# Interface chemistry of an antibody Fv against a Flavobacterium XAC2610-related protein

A methionine flanked by two glycines marked the site addressed on this target, an XAC2610-related protein from Flavobacterium. The binder was an antibody Fv, and each variant, chosen by a script, was compared with the best design so far, termed the reference. All structures and binding outcomes were predicted by computation, and none was measured.

Target sequence: MKIAILYILILFSANCFSQKNIEFYQKDQTKIKINLPKDSEKLEVQTSKNNKPQIILNIEISGSITGKESNIKIEDYNFDGYKDFSVYHTDDGMGVYRVYQIFIYNPANGLFKEAKIPSDSSPQCSEFCDVAINKKDKTFESTCRGAARWHTDRWKFNKNNKLTLLKSKSE

Starting Fv: VH: QVQLKESGPGLVAPSQSLSITCTVSGFSVSRVGINWVRQPPEKGLEWLGMINGEGDTAYNSALKSRLSITKDNSKSQVFLKMNSLQTDDTARYYCAMIIERKGFEYWGQGTLVTVSA VL: NIMMTQSPSSLAVSAGEKVTMSCKSSQSLLLKGIGINLLAWYQQKPGQSPKLLIYWASNRYSGVPDRFTGSGSGTDFTLTINSVQTEDLAVYYCHQLYGKYTFGGGTKLEIK

Predicted starting complex, target first:
Amino acid sequence: MKIAILYILILFSANCFSQKNIEFYQKDQTKIKINLPKDSEKLEVQTSKNNKPQIILNIEISGSITGKESNIKIEDYNFDGYKDFSVYHTDDGMGVYRVYQIFIYNPANGLFKEAKIPSDSSPQCSEFCDVAINKKDKTFESTCRGAARWHTDRWKFNKNNKLTLLKSKSE
Amino acid sequence: QVQLKESGPGLVAPSQSLSITCTVSGFSVSRVGINWVRQPPEKGLEWLGMINGEGDTAYNSALKSRLSITKDNSKSQVFLKMNSLQTDDTARYYCAMIIERKGFEYWGQGTLVTVSA
Amino acid sequence: NIMMTQSPSSLAVSAGEKVTMSCKSSQSLLLKGIGINLLAWYQQKPGQSPKLLIYWASNRYSGVPDRFTGSGSGTDFTLTINSVQTEDLAVYYCHQLYGKYTFGGGTKLEIK
């Protein structure tokens, strides 16, 4: 009984961190605190490495017509062992996939930088959608719906944190 | 082939309720956003509301108290209910599909609803 | 709600002429993070349902002739027809997808 109660409390705490205020540690013990206020296009990142918070602008709070809020997900998107994050919200079209903005940690300065789709690439999805990492291949996939088809783009970061489109498929 | 088809009552008395069915083929309604748009005779387009693939709804703020949008995924049907009809609710009622946040790519032919005593 | 204002309300031109019509929004439709404007244009021919012409302010939808060009950003948008054909007789509507959807009042195009 006591062990089961403790396990349940741990699970509830993990679920609560999926909201707009998230704290975590990098592998070098740098503490990161992310705050995304409701309906804000600004995101604040506090880090034990810097005295000033980082203000990230242009968080896409779509004027969501259903009133759904953006969420924050912690992942290692470039597979450098440091935690990155994304901000995502439900697509205001079909509402069956999430649209992501991905932010990559730079351990040298403790700052995050948005990874944008390169202008010289030709992905099937115009945004990052329903992003899923593949740890084995050190890639991530972006899956969206266009017209009557689902499209999947596979992406990889190079050593300079530049995105490369590896392949696309439609089904 | 994607098709949307509205079916409604044609004639409705004032103060009564309107029910219109949009039948969708070529897509699962669990995977698309369906919007309701009306057009009074010789007038412009007015968005009424929508239901997305996951079942979330949104409504035109001026009409929200009178509107309800629901769906039945197994029948590929989306339902518009509008209460307390008045004569100025006379319009052609369309259902339209949004797939991406580009616009309404597919429209039904619309069904005319006349509100008259 | 986001107000959409179209002008002119109607116009008439001869076939082959260039037509420009305006759509203005009460607030910016630009998603700054990804650089797209959430503005669509529709064509509605007499007795027909609307058809999507332009999405994201400047992208032609599949099957739309090259004579249709969308432009503008933020709050000011333009639809241009660069040599009107007789089959272009229609009402043209703009539509914002930034917030709860609203349409402009329409511009009626007539061919002399």

Numbering runs sequentially along each chain and follows no antibody scheme. Binder residues are labelled heavy-chain or light-chain, and unlabelled residues belong to the target.

## 1. Heavy-chain N52S + I99G and light-chain G33R

Heavy-chain Asn52 lay against Gly95, heavy-chain Ile99 contacted Ala147 and shared a backbone hydrogen bond with Met94, and the backbone of light-chain Gly33 bonded to Glu60. After these mutations, the binder showed a predicted gain in affinity and became the reference.

The new CDR-L1 arginine formed salt bridges with Glu60, Glu114 and Glu127 and rested on Gln101. The pose shifted, and both shortened heavy-chain residues largely withdrew. Placing a positive charge in an acidic cluster probably helped, although no mutation was isolated.

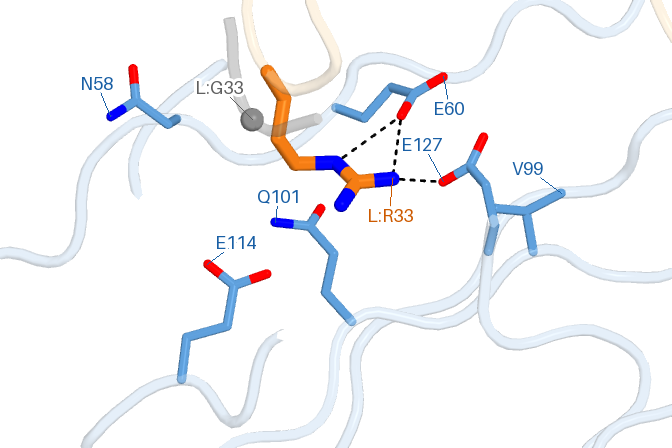
Light-chain G33R near Glu60, Glu114 and Glu127, with the old residue gray, the new orange and the target blue. The close-ups each come from a single predicted structure, whose polar contacts are dashed; the text follows the consensus of the predictions, so the two can differ.

## 2. Heavy-chain A58Y and light-chain R33T

Heavy-chain Ala58 in CDR-H2 touched Ile65 and Thr66, while light-chain Arg33 engaged the acidic cluster. The predicted affinity conferred by this pair trailed far behind that of the reference.

The Fv could not be placed reliably. Threonine lacks arginine's charge and reach, and tyrosine may have crowded Ile65; either could explain the loss.

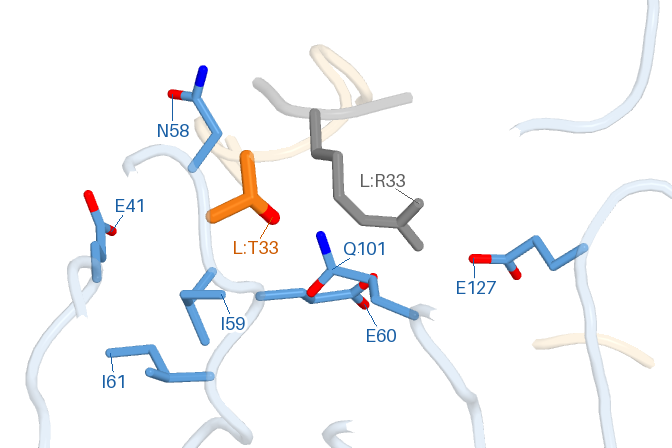
Light-chain R33T with Glu60, Gln101 and Glu127.

## 3. Light-chain L31E + I34F + L38Y

In CDR-L1, light-chain Leu31 lay on Glu60, light-chain Ile34 lay on Glu127, and light-chain Leu38 grazed Met94. When the mutations were introduced, modelled binding was greatly weakened.

No dependable complex emerged. Repulsion between the added glutamate and Glu60 was plausible, as was crowding by the aromatic rings.

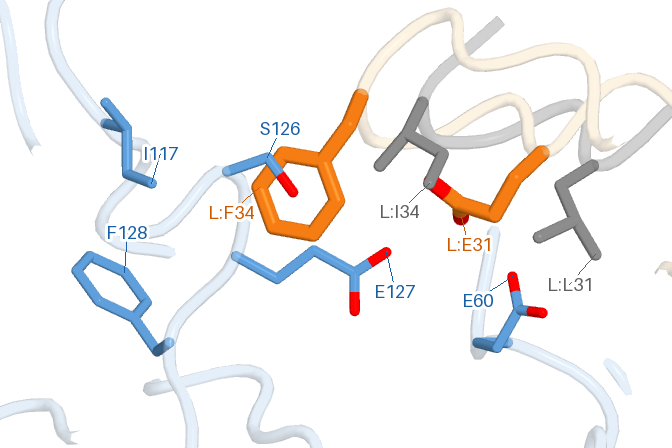
Light-chain L31E + I34F with Glu60 and Glu127.

## 4. Heavy-chain R31Y and light-chain K100Y + Y101F

Heavy-chain Arg31 rested on Trp150. In CDR-L3, light-chain Lys100 touched Ile65 and light-chain Tyr101 hydrogen-bonded to the Gly93 backbone. The predicted consequence was much weaker binding.

All three new rings found partners, but phenylalanine could not keep the hydrogen bond, and heavy-chain Arg101 lost its links to His89 and Asp91. The added packing apparently did not repay these polar losses.

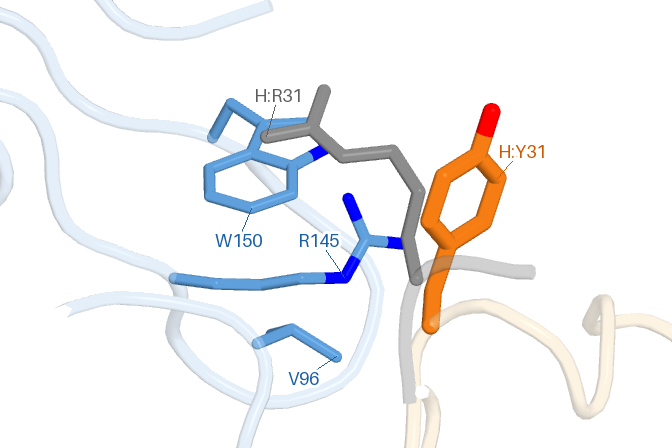
Heavy-chain R31Y with Arg145 and Trp150.

## 5. Heavy-chain D56N and light-chain I34V

Heavy-chain Asp56 in CDR-H2 contacted Thr66 and paired with Lys68, while light-chain Ile34 touched Glu127. Judged against the reference, the mutations diminished predicted binding.

Asparagine stayed on Thr66 but, being neutral, lost the salt bridge. The shorter valine made no lasting contact. Both changes were conservative in shape, yet either could have contributed.

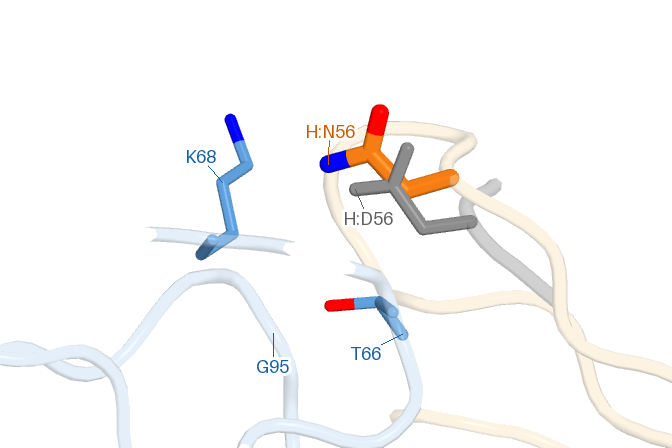
Heavy-chain D56N with Thr66 and Lys68.

## 6. Heavy-chain E100M and light-chain I34R

Heavy-chain Glu100 in CDR-H3 only brushed the surface around Met94 and Arg145, and light-chain Ile34 presented a hydrocarbon to Glu127. Computed affinity was raised, and this variant became the reference.

The arginine bridged to Glu60 and Glu127, adding positive charge to the acidic cluster, whereas methionine remained loosely engaged. The contacts pointed to the arginine, but removing the heavy-chain negative charge may also have helped.

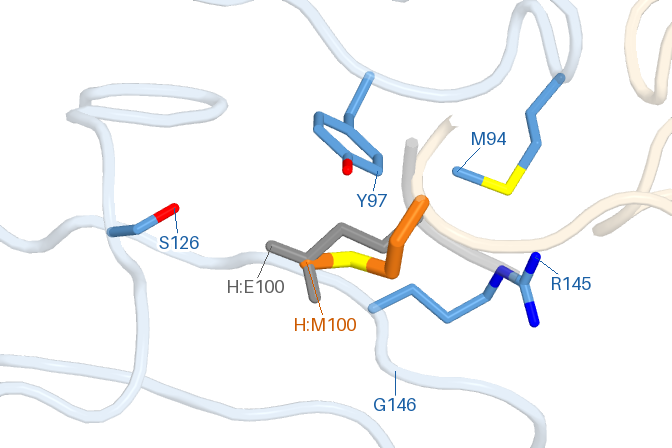
Heavy-chain E100M with Met94, Tyr97 and Arg145.

## 7. Heavy-chain I98V + M100E and light-chain R34L

Heavy-chain Ile98 touched Gly93 and bonded through its backbone to Arg145, heavy-chain Met100 made glancing contacts, and light-chain Arg34 paired with Glu60 and Glu127. After these mutations, predicted affinity was roughly at parity with the reference, which was retained.

Leucine touched Glu127 without salt bridges. However, valine met Met94, the restored glutamate hydrogen-bonded to the Ser126 and Arg145 backbones, and heavy-chain Arg101 paired with Glu127. CDR-H3 may thus have compensated for CDR-L1.

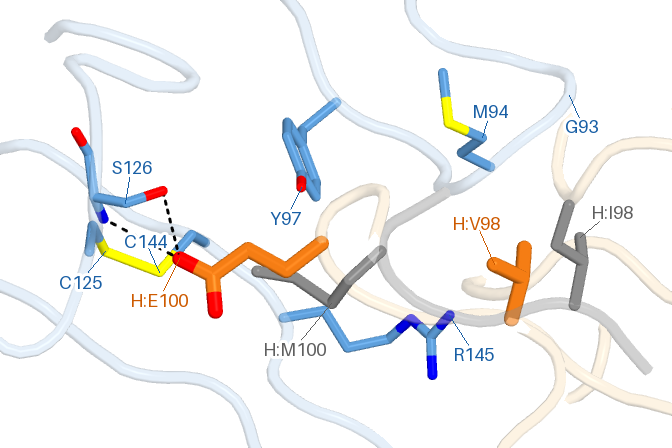
Heavy-chain I98V + M100E with Met94, Ser126 and Arg145.

## 8. Heavy-chain E54D and light-chain K100P + Y101F

Heavy-chain Glu54 lay on Val96 and paired with Arg98. Light-chain Tyr101 contacted Ile65, which light-chain Lys100 only grazed. The variant's modelled affinity trailed that of the reference.

The shorter aspartate kept Arg98 but lost Val96, proline met Ile65, and phenylalanine moved onto Gly93. Light-chain Arg34 also lost its bridge to Glu60. Variant 4 shared light-chain Y101F, suggesting a role for the hydroxyl without establishing one.

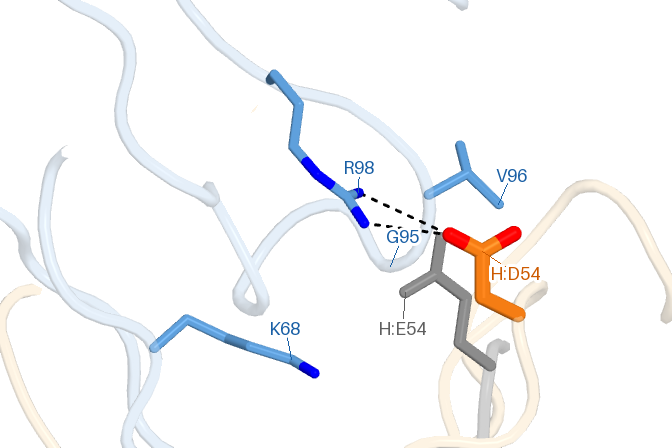
Heavy-chain E54D with Val96 and Arg98.

## 9. Light-chain L31F + Y98S

Light-chain Leu31 rested on Glu60, while light-chain Tyr98 in CDR-L3 had no persistent target contact. When both were replaced, predicted binding was sharply weakened.

Phenylalanine still touched Glu60 and serine remained unengaged, but light-chain Arg33 lost its bridge to Glu127. The direct contacts explained little; either mutation might have disturbed the support of the light-chain loops.

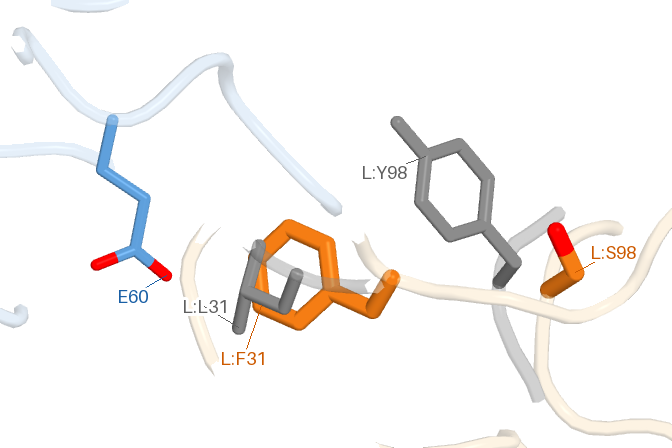
Light-chain L31F + Y98S with Glu60.

## 10. Heavy-chain V29S + S30D

In CDR-H1, heavy-chain Val29 made no stable contact and heavy-chain Ser30 skimmed Val96. The computed consequence was essentially preserved binding, and the reference stood.

Contacts were unchanged, so these positions were probably peripheral enough to accept added polarity and charge.

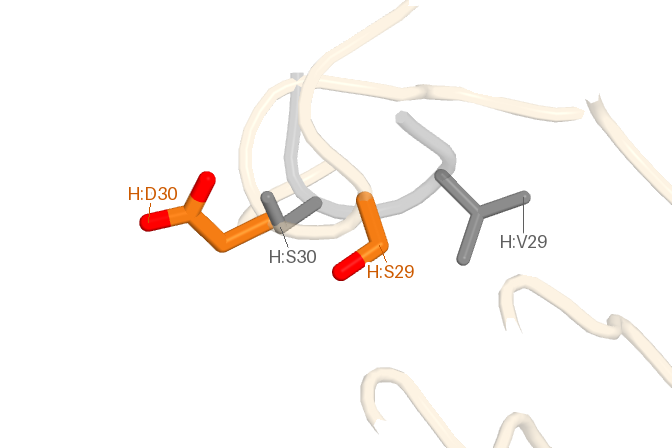
Heavy-chain V29S + S30D, with no target residue near enough to draw.

## 11. Light-chain L31D + R33N

Light-chain Leu31 touched Glu60, and light-chain Arg33 bridged to Glu60, Glu114 and Glu127. Judged against the reference, this pair greatly diminished predicted binding.

Aspartate made no sustained contact, and asparagine merely lay against Glu60. Removing a positive charge while adding a negative one probably left the loop poorly matched to the glutamates, consistent with variants 2 and 3.

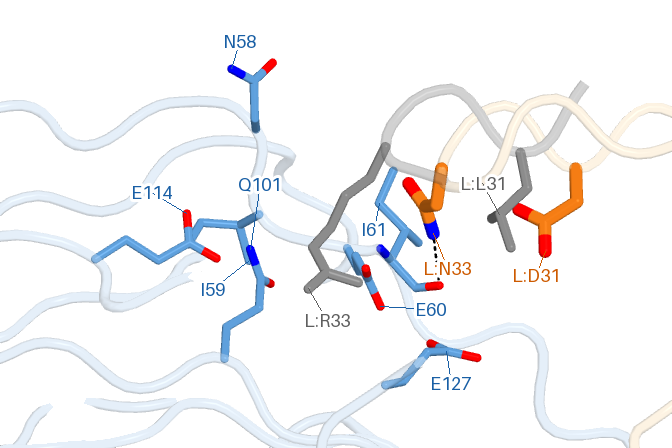
Light-chain L31D + R33N with Glu60, Glu114 and Glu127.

## 12. Heavy-chain R31L and light-chain R34F

Heavy-chain Arg31 lay on Trp150, while light-chain Arg34 paired with Glu60 and Glu127. Relative to the reference, expected affinity was markedly lowered.

Leucine still touched Trp150 and phenylalanine Glu127, but the latter could form no salt bridges, and light-chain Arg33 also lost its bridge to Glu127. Lost charge pairing, without the compensation seen in variant 7, was a likely cause, though the heavy-chain mutation could have contributed.

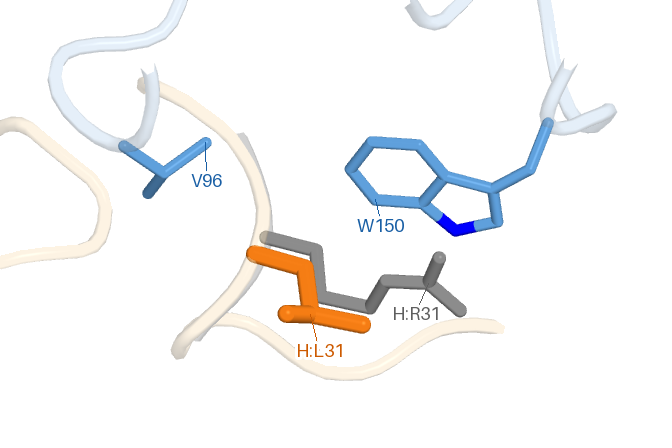
Heavy-chain R31L with Val96 and Trp150.

## 13. Heavy-chain F27V + S52D

Heavy-chain Phe27 in CDR-H1 covered Arg145, Ala147 and Ala148, whereas heavy-chain Ser52 in CDR-H2 had no regular partner. After these mutations, the binder showed approximate parity in predicted affinity, and the reference was kept.

Valine contacted Trp150 instead, while aspartate paired with Lys68 and touched Gly95. The new salt bridge may have offset the lost aromatic packing.

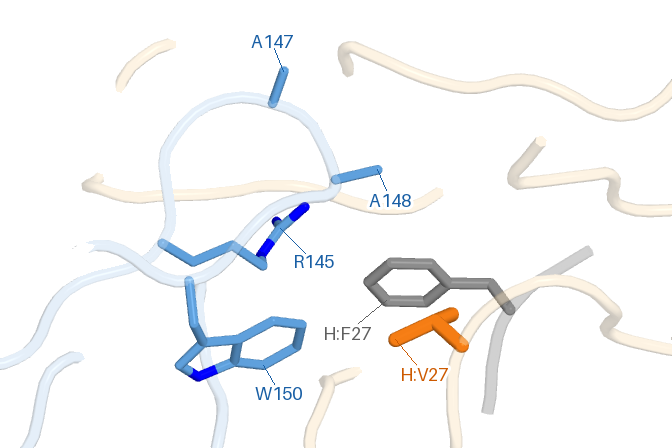
Heavy-chain F27V with Arg145, Ala147, Ala148 and Trp150.

## 14. Heavy-chain S52P and light-chain R34F + Y98D

Of the residues replaced, only light-chain Arg34 consistently engaged the target, at Glu60 and Glu127. The resulting computed affinity fell far below that of the reference.

The binding orientation was uncertain. Phenylalanine again removed a positive charge, while proline or aspartate may have distorted the loop carrying it.

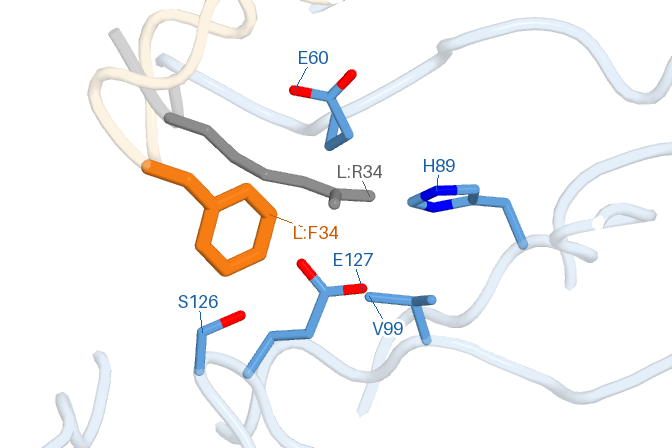
Light-chain R34F with Glu60 and Glu127.

## 15. Heavy-chain S30R + E54F

Heavy-chain Ser30 grazed Val96, and heavy-chain Glu54 lay against it while pairing with Arg98. When these mutations were introduced, predicted binding was severely weakened.

No reliable geometry was obtained. Phenylalanine could not supply the salt bridge, and an added arginine may have been unfavorable near this basic part of the target.

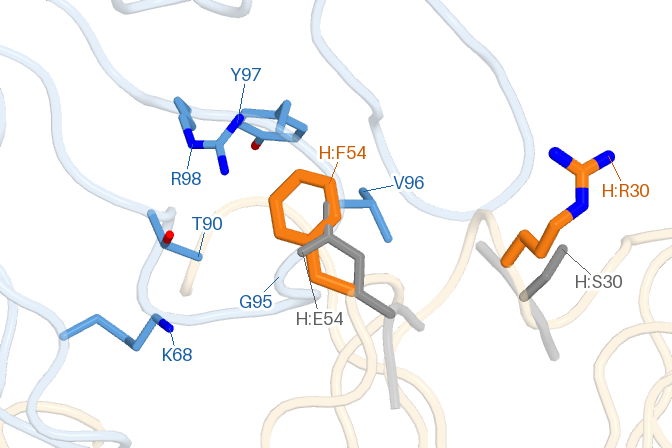
Heavy-chain S30R + E54F with Lys68, Val96 and Arg98.

## 16. Heavy-chain S52M + E105M

Heavy-chain Ser52 lacked a stable contact, and heavy-chain Glu105 in CDR-H3 only brushed Ala147. The modelled consequence was much weaker binding.

The complex could not be modelled with confidence, and the former contacts did not explain the loss. Crowding near Gly95 or an altered CDR-H3 conformation remained conjectures.

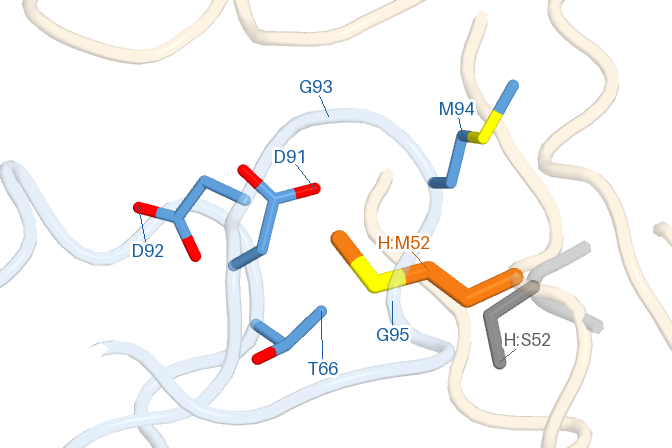
Heavy-chain S52M with Thr66, Gly93, Met94 and Gly95.

## 17. Heavy-chain G33A + R101H

Heavy-chain Gly33 in CDR-H1 scarcely reached Gly93 and Met94, and heavy-chain Arg101 by then only skimmed Glu60 and Asp91. Judged against the reference, the pair improved predicted binding and was carried forward.

Alanine settled against Gly93, while histidine made no lasting contact. Heavy-chain Val32 gained Arg145, heavy-chain Ile98 gained Met94, and heavy-chain Lys102 paired with Asp91, although light-chain Leu31 left Glu60. The methyl group may have filled a small gap, or removing the arginine may have let CDR-H3 resettle.

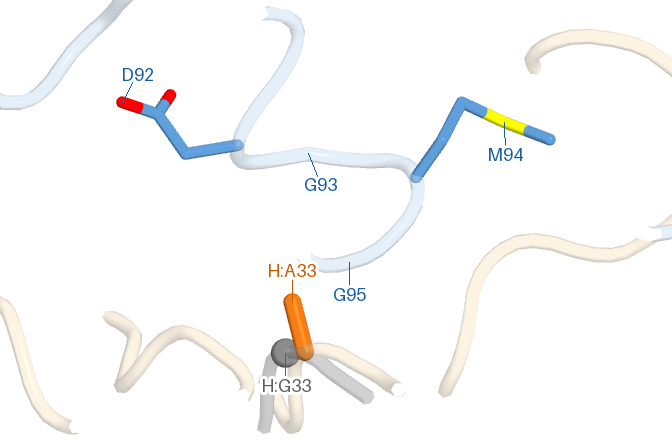
Heavy-chain G33A with Gly93 and Met94.

## The final design and the preferences of the site

Variant 17 was the best overall, carrying heavy-chain G33A + N52S + I99G + E100M + R101H and light-chain G33R + I34R. It was predicted to bind far better than the starting Fv, with moderate confidence in its interface.

Final Fv: VH: QVQLKESGPGLVAPSQSLSITCTVSGFSVSRVAINWVRQPPEKGLEWLGMISGEGDTAYNSALKSRLSITKDNSKSQVFLKMNSLQTDDTARYYCAMIGMHKGFEYWGQGTLVTVSA VL: NIMMTQSPSSLAVSAGEKVTMSCKSSQSLLLKRRGINLLAWYQQKPGQSPKLLIYWASNRYSGVPDRFTGSGSGTDFTLTINSVQTEDLAVYYCHQLYGKYTFGGGTKLEIK

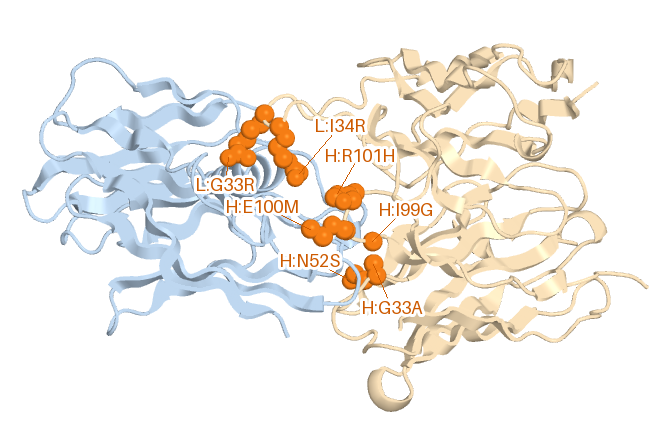
The final complex, with the target pale blue, the binder pale orange and side chains differing from the start as orange spheres.

The predictions favored matching charge on both sides of the site. Arginines at light-chain positions 33 and 34 suited the cluster of Glu60, Glu114 and Glu127, although leucine was tolerated at the second alongside CDR-H3 changes. Opposite Arg98 and Lys68, the acids heavy-chain Glu54 and heavy-chain Asp56 were preferred.

Around Gly93 and Met94, the models favored close nonpolar packing by heavy-chain Ala33 and heavy-chain Ile98, with heavy-chain Lys102 meeting Asp91. Heavy-chain Arg31 on Trp150 and light-chain Tyr101 on Ile65 also appeared worth retaining.

Because mutations always came in groups, these preferences remained inferences. The predictions argued against adding acids to CDR-L1 or stripping its positive charge, neutralizing the CDR-H2 acids, placing proline or methionine at heavy-chain position 52, and treating light-chain Tyr98 as dispensable merely because it lacked a target contact.